Interviewer: A tyrosine sits amid a helical face of our target, an archaeal RelE/ParE family toxin from a type II toxin-antitoxin system.

The target is: MPYEIIIPEKIQRIIDKKCDNHLKKRLYTKLLKLENAPQSYAKPLRVPLAGIWEIYFEKRWRVLFEINENEKMIIIVGFKHKDEMA

The starting nanobody is: QVQLQESGGGLVQAGGSLRLSCAASGRTSSIYRMGWFRQAPGKEREFVATIILSVGFTYYTDSVKGRFTISRDNAKNTVYLQMNSLKPDDTAVYYCAALDDSQHLTRNPKRYDYWGQGTQVTVSS

Numbering each chain sequentially, where does the binder sit?

Designer: Its CDR2 covers that tyrosine, target Y28, while CDR3 runs along the target strand from E4 to I6. Every structure and binding effect here is a computed judgment of a modelled interface, not a measurement.

Interviewer: Binder S54, in CDR2, grazes target N21. Could S54E tighten the hold?

Designer: Yes, a tighter hold is predicted, and it becomes the running best. E54 makes a backbone hydrogen bond to target N21, which may help seat the loop.

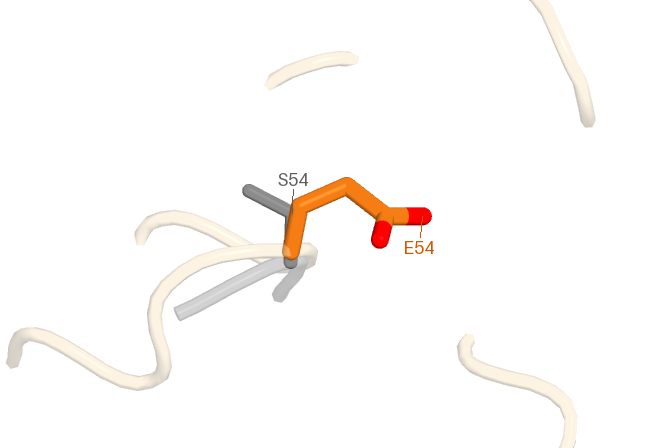
S54E, with no target residue near enough to draw; close-ups show old side chains gray, new ones orange and target residues blue. These views use one predicted model apiece and draw its polar contacts as dashes; the text follows the consensus of the predictions, so the two can differ.

Interviewer: In that design, binder Q103 in CDR3 has no steady contact. What does Q103L do to affinity?

Designer: Predicted affinity hardly moves, so the running best stays. Leucine lies against target I7, P8 and E9, with a backbone hydrogen bond to I7, yet these contacts bring no evident gain.

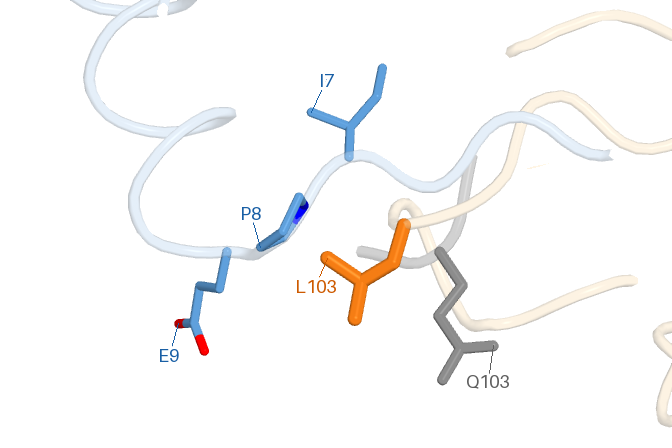
Q103L beside target I7, P8 and E9.

Interviewer: Binder F57, in CDR2, rests on target K25, Y28, T29 and L32. What affinity change is expected for F57V?

Designer: A decrease, so F57 stays. Valine keeps only target K25, and binder L105 loses target Y28. It is probably too small to cover the patch the ring spans.

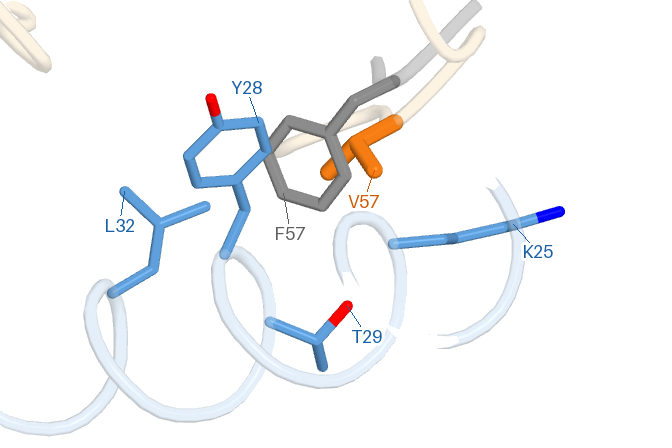
F57V with target K25, Y28, T29 and L32.

Interviewer: Binder Y32, in CDR1, brushes target Q12 and Y28. Is Y32T beneficial for engagement?

Designer: Yes, as modelled, and it is carried forward. Threonine has no steady contact, but binder R107 and R111 now lie against target E35 and E4 respectively. Removing the ring may let CDR3 settle, though the contacts don't establish that.

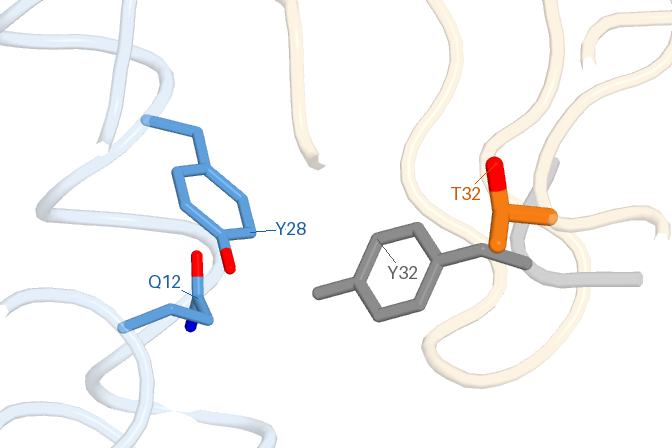
Y32T near target Q12 and Y28.

Interviewer: Binder Q103 now touches target I7. Does the binder attach better with Q103L in this background?

Designer: No, it is predicted to attach less well, so glutamine remains. Leucine reaches target I7, P8, E9 and Q12. The contacts don't explain the loss, but this partly polar edge seems to offer leucine no advantage in either background.

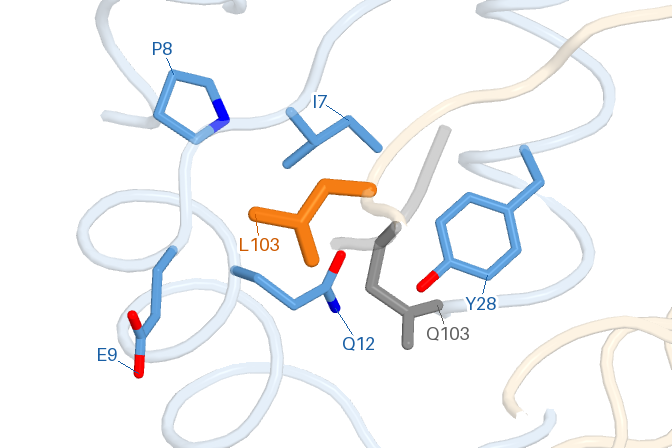
Q103L with target I7, P8, E9, Q12 and Y28.

Interviewer: Besides Q103 on target I7, CDR3 has R107 and R111 in salt bridges with target E35 and E4. Could Q103L/R107H/R111K tighten the hold?

Designer: No, the predicted hold is far looser, and the mutant is dropped. No reliable pose emerges. Histidine is mostly uncharged and lysine offers fewer hydrogen bonds than arginine, so both bridges may suffer, but the edits can't be separated.

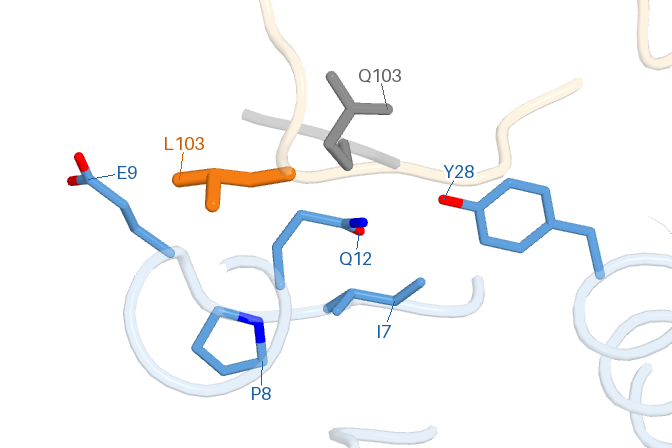
The Q103L edit of this mutant, with target I7, P8, E9, Q12 and Y28.

Interviewer: Binder I52 touches target Y28, binder D101 has no steady partner, and binder H104 lies on target I6. What does I52V/D101N/H104R do to affinity?

Designer: It raises predicted affinity, and all three edits join the running best. R104 keeps target I6 and adds a salt bridge to E4. V52 eases off target Y28 as binder V55 moves onto it, and N101 remains without a partner. More positive charge near E4 is a plausible reason, though no edit is isolated.

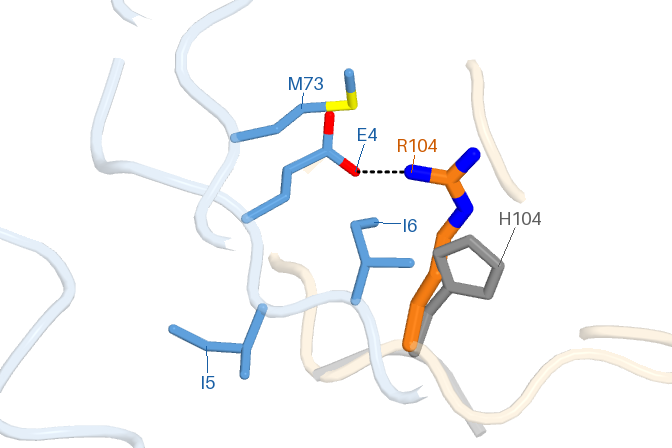
H104R with target E4, I5, I6 and M73.

Interviewer: Binder R104 and R111 now bridge to target E4, and R107 to E35. What change is expected for R104Y/R107H/R111T?

Designer: A large decrease, so it is set aside. Y104 keeps target I6, H107 shifts to P2, and T111 scarcely reaches E4. All three salt bridges vanish, likely leaving those glutamates without charged partners.

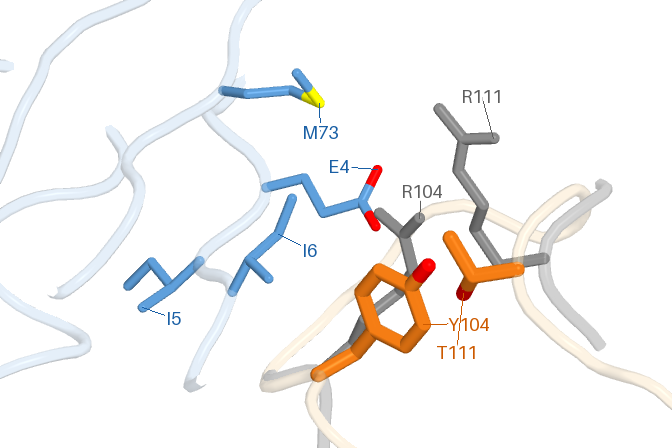
R104Y and R111T with target E4, I5, I6 and M73.

Interviewer: In CDR2, E54 bridges to target K24 but sits near acidic D16. Binder V55 touches target N21 and Y28, with a backbone hydrogen bond to K25, which binder G56 skims. Is E54W/V55S/G56W beneficial?

Designer: No, it is predicted to be highly detrimental and isn't kept. There is no dependable pose to inspect. Two tryptophans may crowd the turn, while serine gives up valine's nonpolar surface.

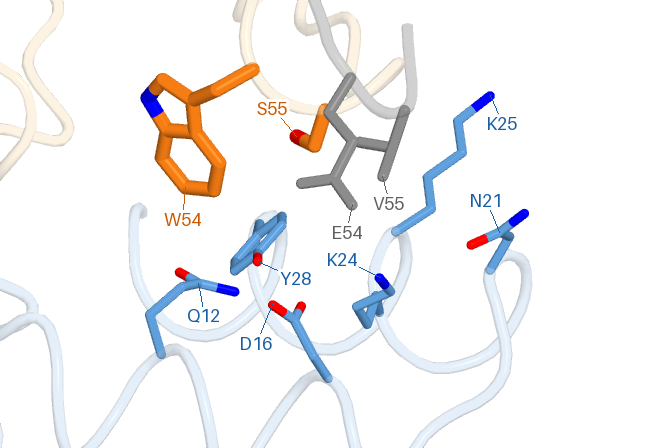
V55S and E54W with target Q12, D16, N21, K24, K25 and Y28.

Interviewer: Binder G56 skims target K25, binder R104 meets target E4 and I6, and binder N108 touches target M1. Does G56I/R104Y/N108H attach better?

Designer: No, less well by prediction, leaving the running best unchanged. I56 adds no contact, and Y104 keeps target I6 but loses the bridge to E4. H108 touches target M1 and E4 and hydrogen-bonds to the P2 backbone, apparently too little to offset the lost charge or the altered turn.

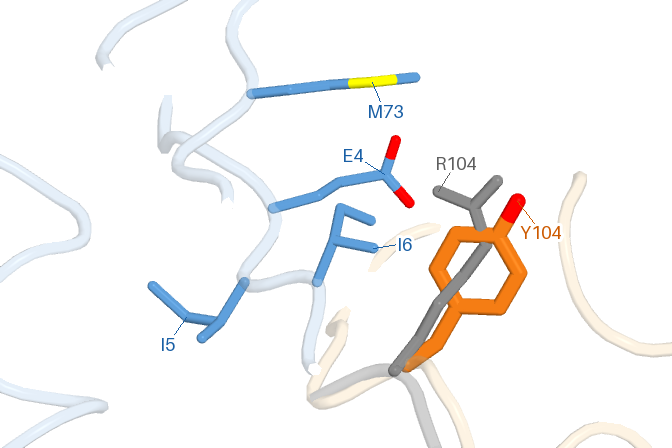
R104Y with target E4, I5, I6 and M73.

Interviewer: Binder E54 lies between target K24 and D16. Could E54Q tighten the hold?

Designer: No, the modelled hold stays similar, and E54 remains. Glutamine hydrogen-bonds to both target residues. Losing an attraction and a repulsion together may cancel out, suggesting that polar reach matters more than charge.

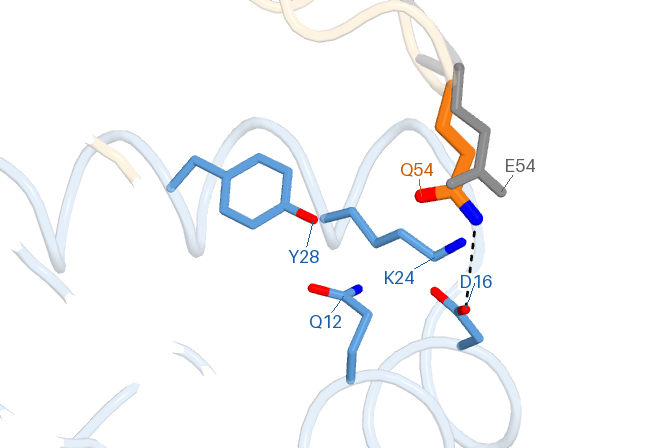
E54Q with target Q12, D16, K24 and Y28.

Interviewer: Binder R33, in CDR1, has no steady target contact. What does R33S do to affinity?

Designer: It leaves predicted affinity about the same and isn't adopted. Serine finds no partner either, so this position probably contributes little directly.

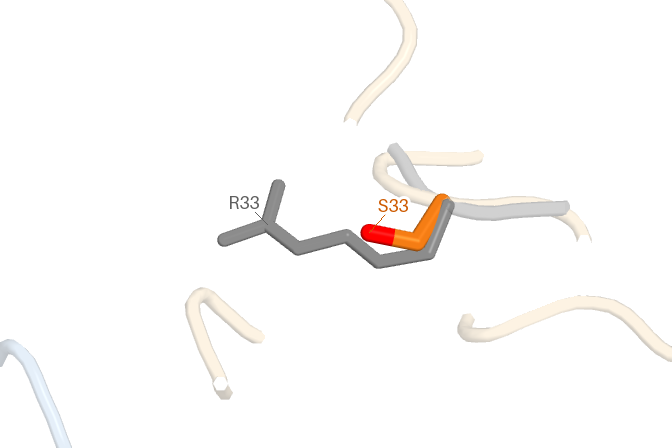
R33S, with no target residue close enough to draw.

Interviewer: Binder L105 nestles among target I5, Y28, L31 and L32, hydrogen-bonding to I5 through the backbone. Binder F57 covers the neighboring helix patch, and R111 pairs with target E4. What change is expected for F57M/L105K/R111K?

Designer: A large decrease, so none is retained. The prediction finds no trustworthy pose. Burying lysine's charge in a nonpolar pocket is a likely cost, although the other edits may contribute.

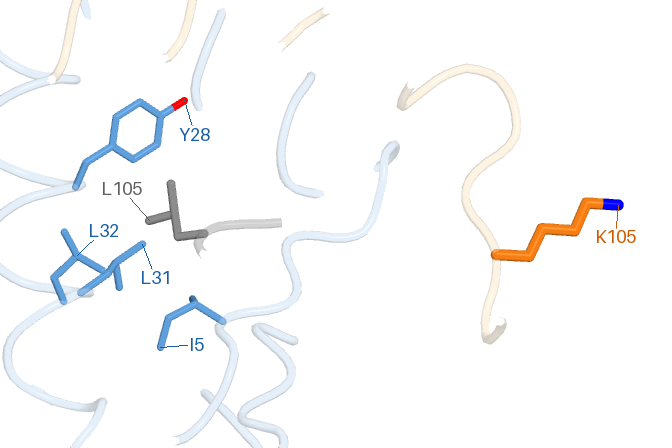
L105K laid onto the earlier design's pose, with target I5, Y28, L31 and L32.

Interviewer: Binder G56 makes only glancing contact with target K25. Is G56P beneficial?

Designer: No, it is computed to be detrimental, and glycine stays. Proline touches no more, while binder V55's backbone hydrogen bond moves from target K25 to N21. The turn may need glycine's flexibility, consistent with the other mutants that replace it.

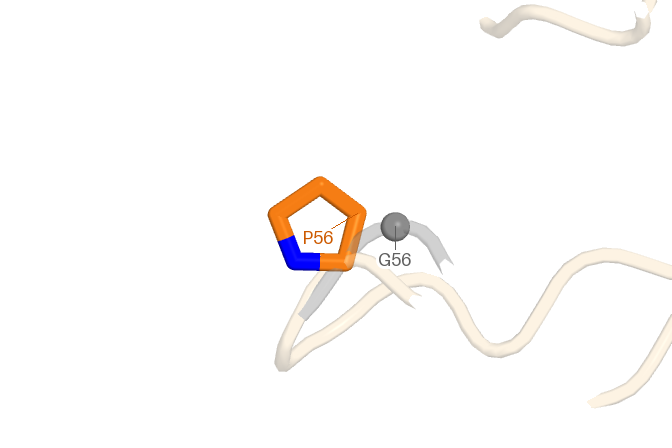
G56P, with no target residue within drawing range.

Interviewer: Binder R107 lies against target E35 in a salt bridge. Does the binder attach better after R107Y?

Designer: No, far less well in the model, so arginine stays. Tyrosine instead contacts target P2 and hydrogen-bonds to its backbone. This single edit points to the E35 pairing as important, and may partly explain the R107H mutants.

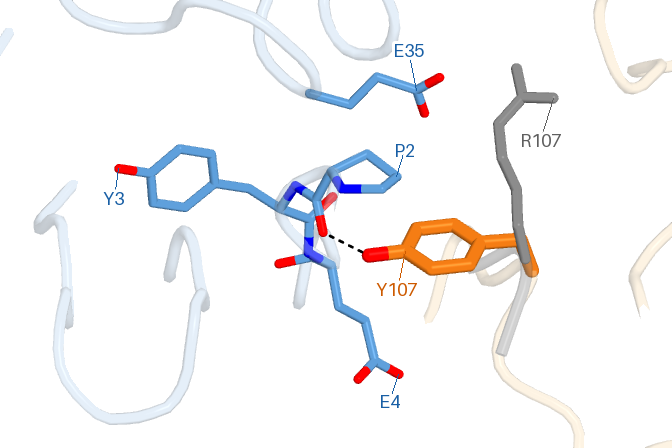
R107Y with target P2, Y3, E4 and E35.

Interviewer: Binder L105 fills the pocket of target I5, Y28, L31 and L32. Could L105Y tighten the hold?

Designer: No, a far looser hold is predicted, so leucine stays. Tyrosine keeps the backbone bond to target I5 and touches I7 and Y28, but loses L31 and L32. It seems too bulky and polar to seat as leucine does.

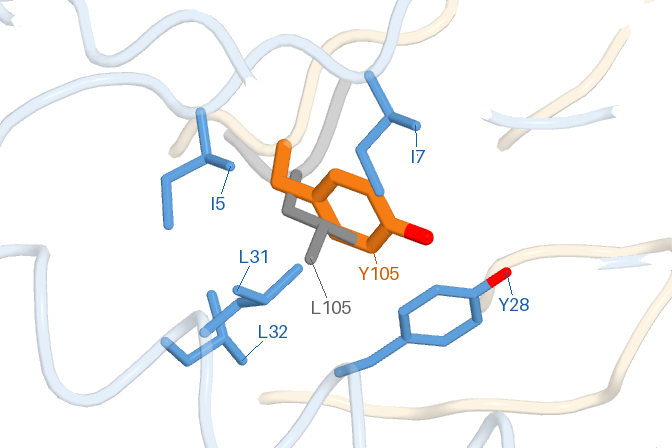
L105Y with target I5, I7, Y28, L31 and L32.

Interviewer: Which design is best overall?

Designer: The one carrying Y32T/I52V/S54E/D101N/H104R, with a confidently modelled interface and far better predicted binding than the start.

Its sequence is: QVQLQESGGGLVQAGGSLRLSCAASGRTSSITRMGWFRQAPGKEREFVATIVLEVGFTYYTDSVKGRFTISRDNAKNTVYLQMNSLKPDDTAVYYCAALDNSQRLTRNPKRYDYWGQGTQVTVSS

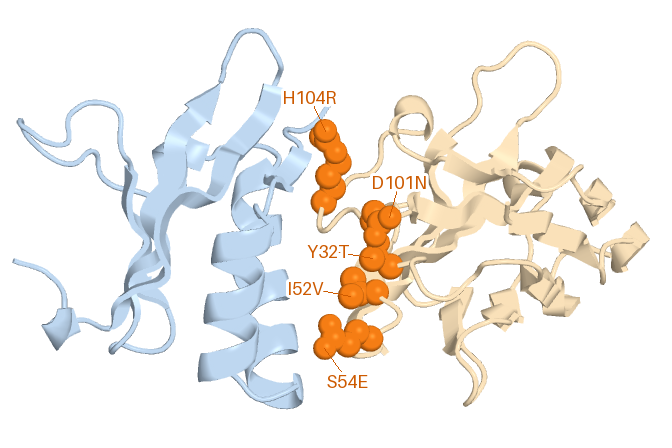
The whole final complex, target pale blue and binder pale orange, with side chains that differ from the start as orange spheres.

Interviewer: What does this target want from a binder?

Designer: The predictions favor a nonpolar core: leucine at binder 105 in the pocket of target I5, Y28, L31 and L32, and phenylalanine at binder 57 across the helix. Beside it they favor arginines, at binder 107 for target E35 and, less certainly, at 104 and 111 for target E4. They also prefer a long polar side chain at binder 54, glycine at 56, and threonine over tyrosine at 32. They disfavor shrinking 57, bulk or charge at 105, stiffening the CDR2 turn, leucine at 103, and giving up those salt bridges.